# Changing a minibinder against nitrogen regulatory protein P-II

Our target is nitrogen regulatory protein P-II.

Target sequence: MVKLVEIGGLIKKGLGHTVVEKFSKNSDVVSVGFANGRASDMFDIQQFGDASEADILTLIVKERKSNFVFDELYNHLKLASQKNGVIFKSDIIAKSTVK

Starting binder sequence: MRVIVDIGGDYDYDEENSEVIRIDSSASVEEIVRIVEERLEKYKPDDIDDIYVYAPRSLMPAREVAEIKLELEDRLSERLGIREGIIHAIHNVN

Co-folded model of the target and the binder:
Amino acid sequence: MVKLVEIGGLIKKGLGHTVVEKFSKNSDVVSVGFANGRASDMFDIQQFGDASEADILTLIVKERKSNFVFDELYNHLKLASQKNGVIFKSDIIAKSTVK
Amino acid sequence: MRVIVDIGGDYDYDEENSEVIRIDSSASVEEIVRIVEERLEKYKPDDIDDIYVYAPRSLMPAREVAEIKLELEDRLSERLGIREGIIHAIHNVN
């Protein structure tokens, strides 16, 4: 059974496309995507007007590589220096494949 | 060539040199894998540069999209000789 980790995020609207572009071909990333959403409950960044909208980010990554991918994503989003959002890891138990 | 596996989506296919495989979102993992295998067996493995599994709407959980990608990697490499590193899954976009 392949063990997977979800990396989720609530990031500044518009950054979701850049994450998909950079990470979709990464061999450690099984799946990447985002949806538009509201930041009001999960995003401890004060936003006004249209800035309350955010991209809800999800990456599914192999557990073995999850820390590498998390660090790459953190750096890509410049989270040390810019108010671009938050990211987090959570466990996912992979469903058994029928092969 | 680029392959687009578009599951229940509305992907715009103006791109040159692409094979587009549209699959209904109600399809099972096994059905998706079978359909893709059938459509790709006419191509030489080396002629396929990338395969994108694209689920542009939240019709599937991210885990299910990931499972489809992993199953495709196993089946296409085993049956058609398509290398595993070129299958990319993108979920929940717009």

Every structure here, and every verdict on what a change does to binding, comes from computation rather than measurement.

## Trial 1: D50K+D74A+R75K

We begin with D50K+D74A+R75K. Asp50, on the binder's third strand, forms a salt bridge with target Lys25, while Asp74 and Arg75, on its second helix, have no lasting target contact.

The combination is predicted to be harmful, and no reliable bound arrangement emerges. Setting lysine opposite lysine plausibly turns attraction into repulsion, though we cannot separate the three changes.

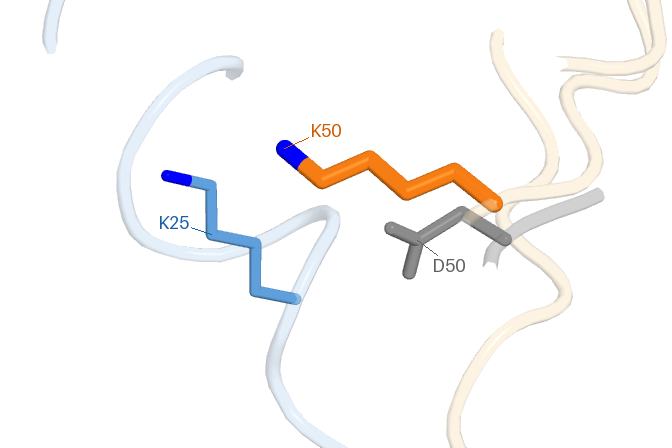
D50K beside target Lys25, with the old side chain in gray, the new one in orange and the target residue in blue. The close-ups each come from a single predicted structure, whose polar contacts are dashed; the text follows the consensus of the predictions, so the two can differ.

## Trial 2: E67Y

Back on the starting design, E67Y puts an aromatic ring on the second helix, where binder Glu67 has no steady partner on the target.

This variant is predicted to bind more weakly. Its placement is uncertain, and the contacts do not explain the loss.

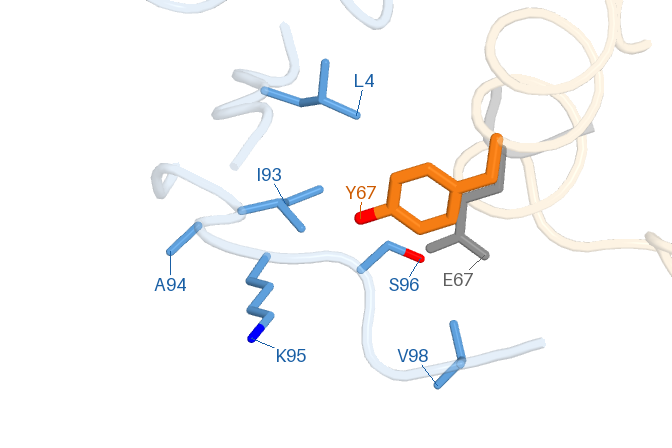
E67Y with target Leu4, Ile93, Ala94, Lys95, Ser96 and Val98.

## Trial 3: R75Y+N92L

Next is R75Y+N92L. Binder Arg75 holds no regular target contact, and Asn92, in the loop after the fourth strand, only grazes target Phe34 and Ala35.

The pair is computed to be unfavorable. We get no trustworthy complex to inspect, and either change could be responsible.

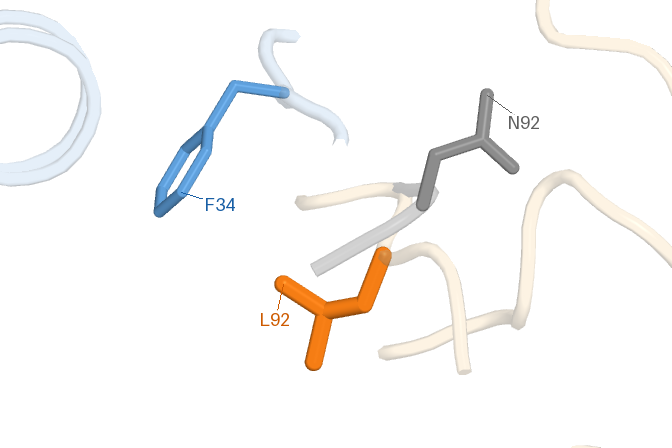
N92L beside target Phe34.

## Trial 4: A89V

A89V takes us onto the binder's fourth strand. Here Ala89 rests against target Ser31 and pairs with target Val32 through backbone hydrogen bonding.

The result is a predicted loss, with no dependable docking. Paired strands hold their backbones close, so there may be too little room for a branched side chain.

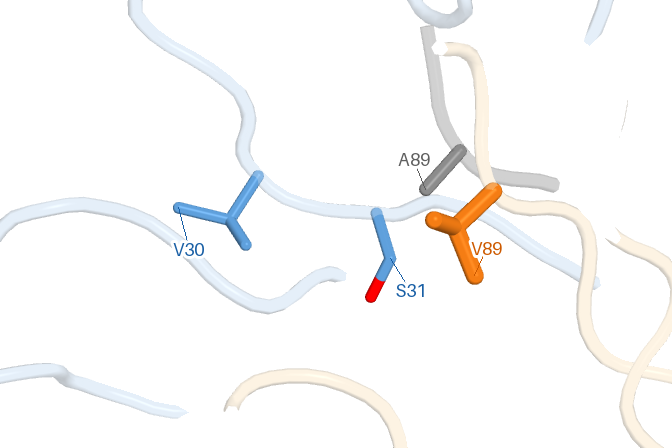
A89V with target Val30 and Ser31.

## Trial 5: H88F+N92M

Now consider H88F+N92M. His88, also on the fourth strand, lies against target Lys25, and binder Asn92 brushes target Phe34 and Ala35.

These changes are expected to reduce affinity, and the binder's position becomes unclear. Phenylalanine keeps a ring but lacks histidine's polar nitrogens, which might matter beside a lysine, although methionine could also contribute.

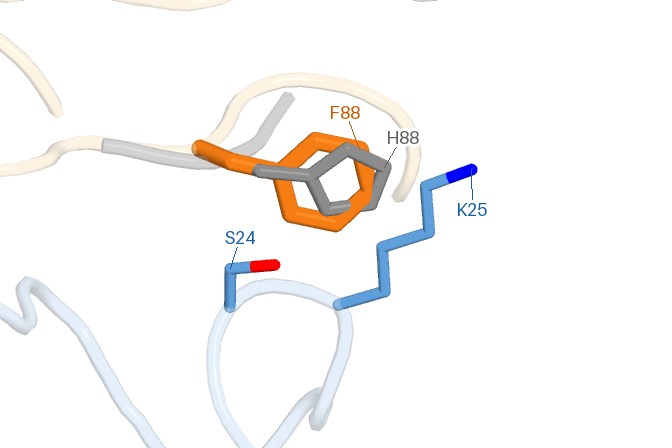
H88F with target Ser24 and Lys25.

## Trial 6: E41K+H88R+N92I

E41K+H88R+N92I alters binder Glu41, a first-helix residue without steady target contact, along with His88, against target Lys25, and the lightly engaged Asn92.

Together they are predicted to be harmful, leaving no convincing interface. Arginine might be repelled by target Lys25, but this trial does not isolate it.

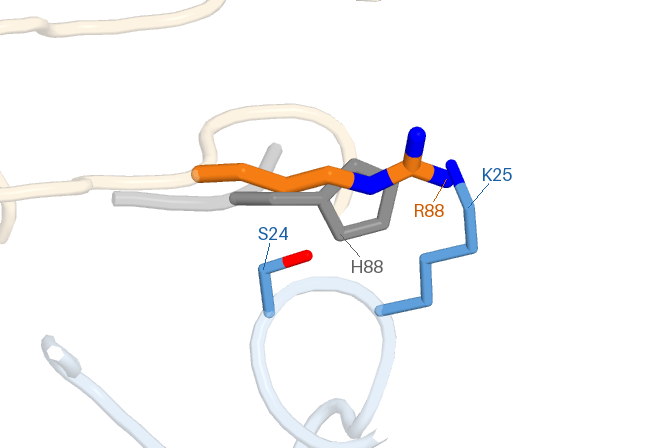
H88R with target Ser24 and Lys25.

## Trial 7: S18A

S18A removes a hydroxyl from the binder's second strand, where Ser18 makes no sustained contact with the target.

The change is predicted to be harmless. Alanine finds no partner either, which probably explains the lack of effect. We do not carry it forward.

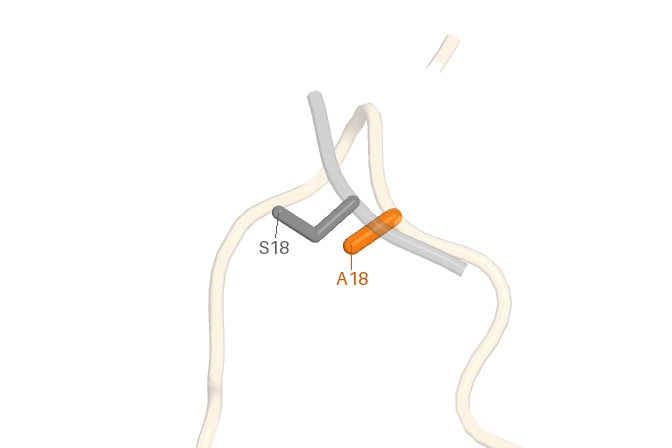
S18A, with no target residue near enough to draw.

## Trial 8: V65S+H88Q+N92V

With V65S+H88Q+N92V, we replace binder Val65, which skims target Ser31 from the second helix. We also revisit His88, next to target Lys25, and Asn92, near target Phe34 and Ala35.

This set is computed to be unfavorable. The binder cannot be placed with confidence, so the cause stays open.

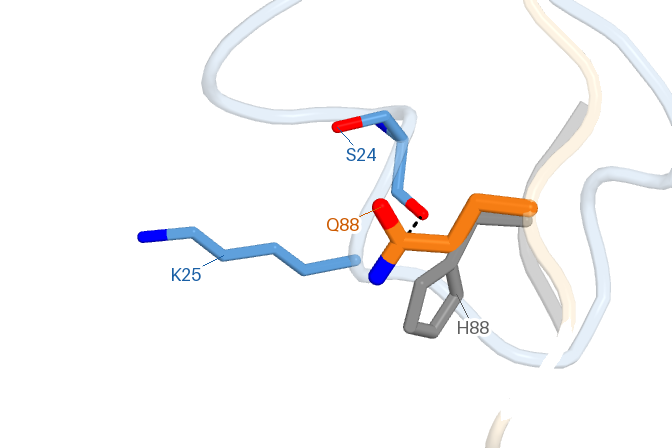
H88Q with target Ser24 and Lys25.

## Trial 9: D50Y

D50Y changes only binder Asp50, the salt-bridge partner of target Lys25.

We see a predicted loss and no well-defined complex. Neither tyrosine nor the earlier lysine offers a negative charge, suggesting that the charge pairing matters. The starting design is still the running best.

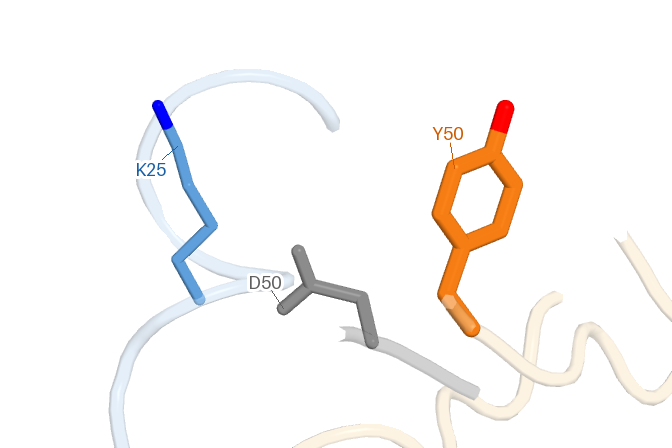
D50Y beside target Lys25.

## Trial 10: A66S+V93D

A66S+V93D makes two nonpolar positions polar. Binder Ala66, on the second helix, nestles against target Val30 and Ile60, while Val93, in the terminal loop, touches target Phe34.

This design is predicted to bind far more tightly and becomes the running best. Ser66 stays against target Ile60 and hydrogen-bonds to target Ser31. Asp93 pairs its backbone with that of target Phe34 and touches target Ala35. Binder Asn92 now also leans on Phe34 and bonds to its backbone, while binder His91 loses a hydrogen bond to the backbone of target Thr58.

A small hydroxyl finding a partner and an extension of the strand pairing could both help, and we cannot divide the credit.

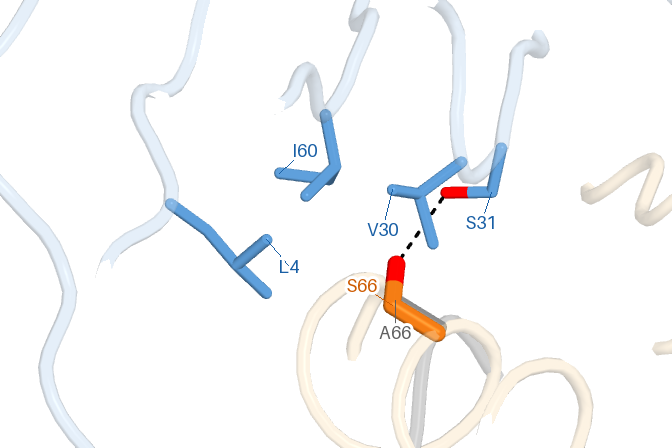
A66S with target Leu4, Val30, Ser31 and Ile60.

## Trial 11: H91N

On that design we try H91N. His91, on the binder's fourth strand, hydrogen-bonds to target Ser31 and touches target Ser31, Val32, Gly33 and Thr58. Its backbone also pairs with Val32.

The change is predicted to be helpful, and we keep it. Asn91 retains only the backbone pairing, so the contacts alone do not explain the gain. Perhaps a smaller polar side chain lets the strands settle together more comfortably.

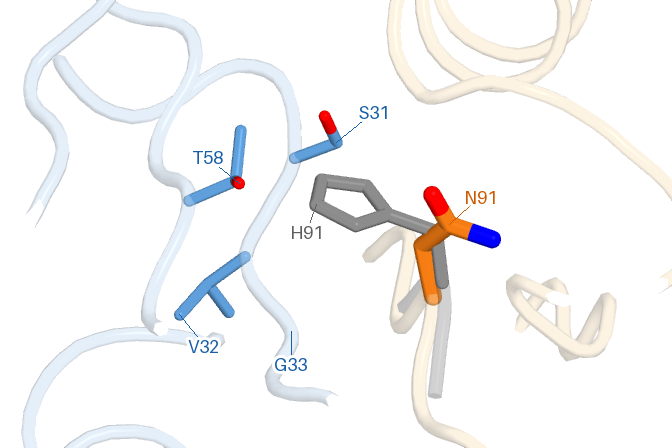
H91N with target Ser31, Val32, Gly33 and Thr58.

## Trial 12: H88T+A89H+N92I

Next comes H88T+A89H+N92I. Binder His88 meets target Lys25, Ala89 lies along target Ser31 and Val32, and Asn92 touches target Phe34 and bonds to its backbone.

The predicted loss is large, and no credible bound arrangement remains. Crowding by histidine at binder position 89 would agree with A89V, though the other changes may share the blame.

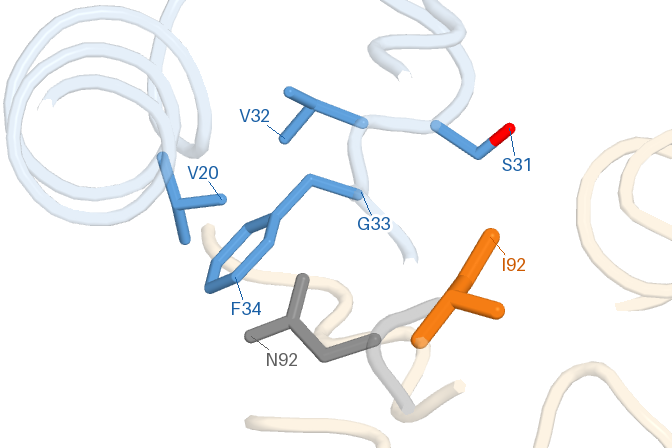
N92I, with the variant laid onto the earlier design's pose, near target Val20, Ser31, Val32, Gly33 and Phe34.

## Trial 13: E71I+A89E

E71I+A89E changes binder Glu71, a second-helix residue with no consistent target contact, and Ala89, which touches target Ser31 and pairs with target Val32.

This is computed to be strongly unfavorable, and the new contacts cannot be read reliably. Valine, histidine and glutamate at binder position 89 have all accompanied predicted losses, pointing to limited space, although only valine was tried alone.

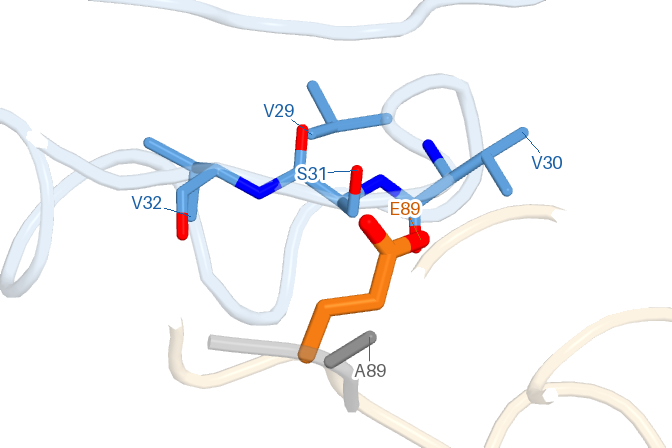
A89E, superimposed on the earlier design's pose, with target Val29, Val30, Ser31 and Val32.

## Trial 14: D74Q+N91Q

In D74Q+N91Q, both side chains grow longer. Binder Asp74 has no settled target partner, and Asn91 pairs with the backbone of target Val32.

The variant is predicted to bind more weakly than the running best. Gln91 pairs with both Val32 and Phe34 of the target, but binder Asn92 loses its hydrogen bond to the Phe34 backbone. The extra length at position 91 may shift the neighboring loop, though D74Q is not ruled out.

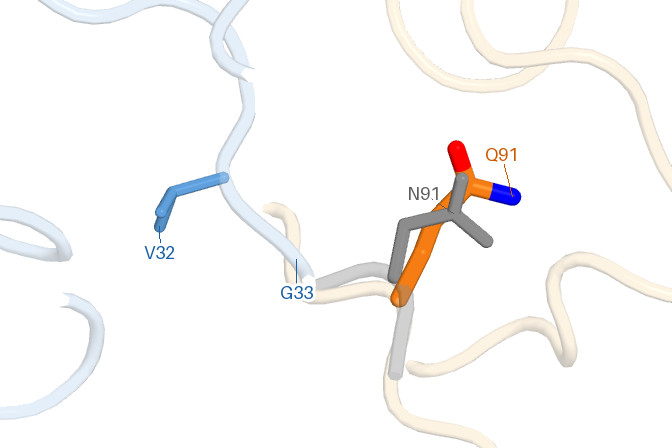
N91Q with target Val32 and Gly33.

## Trial 15: Y11K

Y11K puts a positive charge in a binder loop, where Tyr11 has no persistent target contact.

Predicted binding is about the same. Lys11 does not engage the target either, the likely reason, and the running best stays as it is.

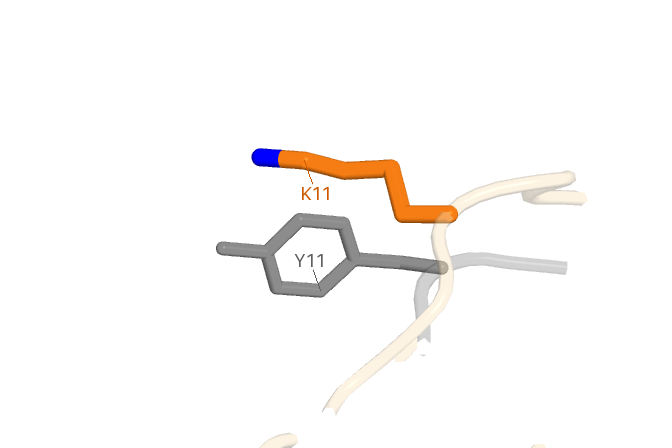
Y11K, with no target residue close enough to show.

## Trial 16: D74E

D74E keeps the charge of binder Asp74, which lacks a stable target contact, and extends its reach by one carbon.

The change is computed to be neutral, and we leave it behind. Glu74 forms no lasting interaction with the target, so the added reach apparently buys nothing.

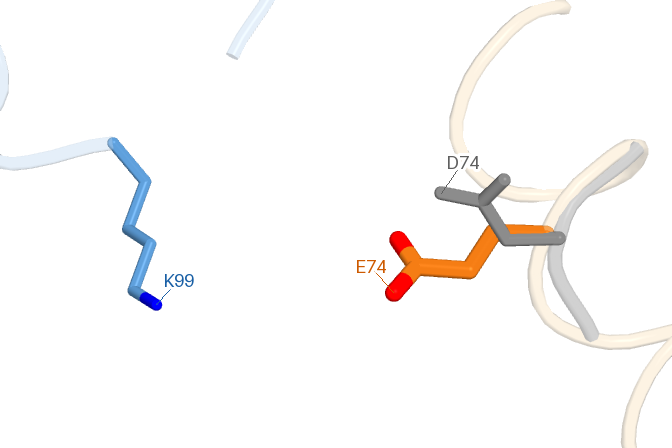
D74E with target Lys99.

## Trial 17: I90M+N91Y

I90M+N91Y returns us to the fourth strand. Binder Ile90 sits against Val20 and Ser24 on a target helix, and Asn91 pairs with target Val32.

These changes are expected to reduce affinity sharply, and the docking becomes unreliable. Methionine may support the strand less well than branched isoleucine, or tyrosine may be too bulky. The latter would fit asparagine's predicted advantage over histidine.

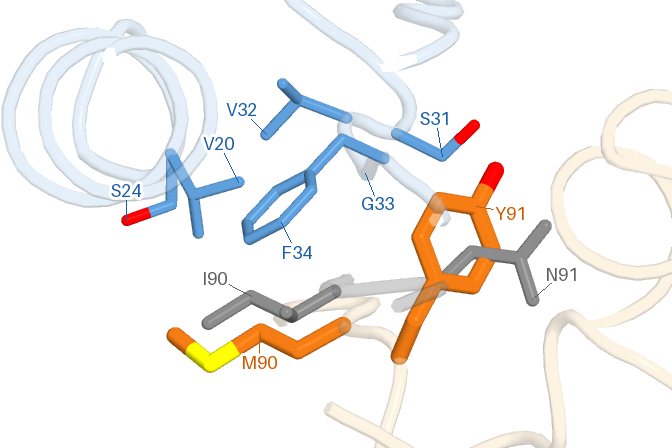
I90M+N91Y with target Val20, Ser24, Ser31, Val32, Gly33 and Phe34.

## Trial 18: R57P+R63L+N92I

Now take R57P+R63L+N92I. Binder Arg57, in a loop, hydrogen-bonds to target Thr58, and Arg63, on the second helix, touches target Ile93. Binder Asn92 rests on target Phe34 and bonds to its backbone.

We get a predicted gain and a new running best. Pro57 meets target Ala35, Leu63 spans target Ile60 and Ile93, and Ile92 covers target Gly33 and Phe34. Binder Ala62 gains contact with target Thr58. Binder Asn91 picks up backbone pairing with Phe34, while Asp93 loses that pairing and its contact with Ala35.

Better nonpolar packing is a plausible reason, but the credit belongs to the set. Notice that N92I also appeared in two unfavorable combinations: a group's result need not tell us about each member.

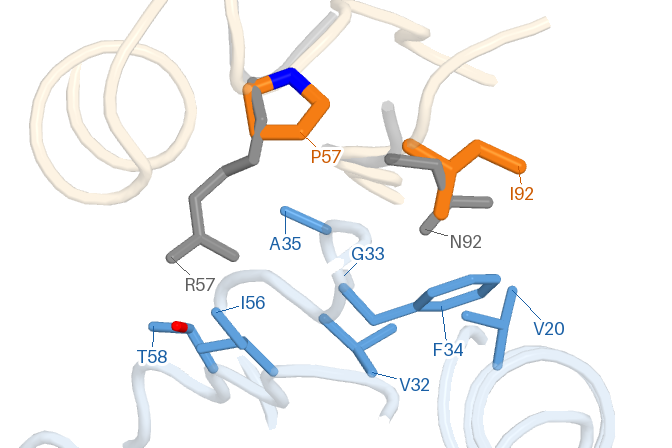
R57P+N92I with target Val20, Val32, Gly33, Phe34, Ala35, Ile56 and Thr58.

## Trial 19: A62Y

A62Y places a ring on the second helix, where binder Ala62 touches target Thr58 and Ile60.

The change is predicted to be harmful, so alanine stays. Tyr62 reaches the same target residues, but binder Ser66 loses contact with Ile60. The ring may be propping the helix away from the target's sheet.

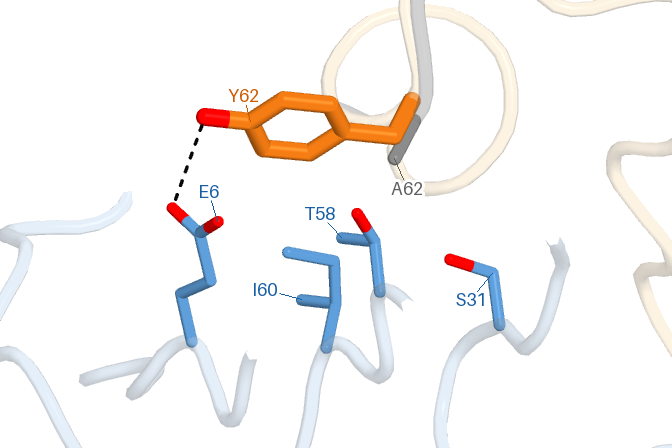
A62Y with target Glu6, Ser31, Thr58 and Ile60.

## The resulting design

The overall best comes from trial 18 and carries R57P+R63L+A66S+H91N+N92I+V93D. It is predicted to bind far more tightly than the starting design, with a confidently modelled interface.

Final sequence: MRVIVDIGGDYDYDEENSEVIRIDSSASVEEIVRIVEERLEKYKPDDIDDIYVYAPPSLMPALEVSEIKLELEDRLSERLGIREGIIHAINIDN

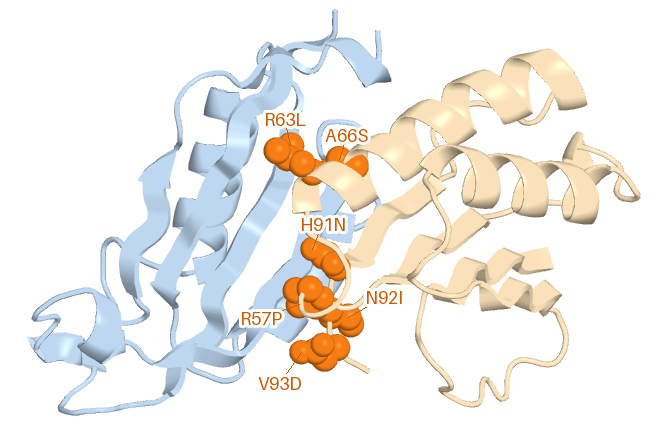
The whole final complex, with the target in pale blue, the binder in pale orange and side chains that differ from the start as orange spheres.

## What this target wants from a binder

First, the predictions favor a binder strand running along the target's, with Ala89 and Asn91 pairing with target Val32, and Asn91 also with target Phe34. Position 89 appears to need a tiny side chain, and 91 a compact polar one. Nearby, nonpolar binder Ile90 covers target Val20 and Ser24, and Ile92 covers target Gly33 and Phe34.

Second, they favor a close-fitting helix. Small binder Ala62 and Ser66 join Leu63 around target Ile60, with the serine bonding to target Ser31. Binder Lys69 bonds to the backbone of target Val29 and Val30, and Leu70 touches Val30. In the final model, binder Glu67 bonds to target Thr97 and touches target Val98, while the loop residue Pro57 meets target Ala35.

Third, they favor keeping polar partners around target Lys25: binder Asp50 for its negative charge, Tyr52 for hydrogen bonding and His88 for packing.

The predictions argue against removing the acid at binder position 50, putting tyrosine at 62 or 67, and adding bulk at 89 or 91. They favor small side chains where the two proteins draw close, with nonpolar packing alongside.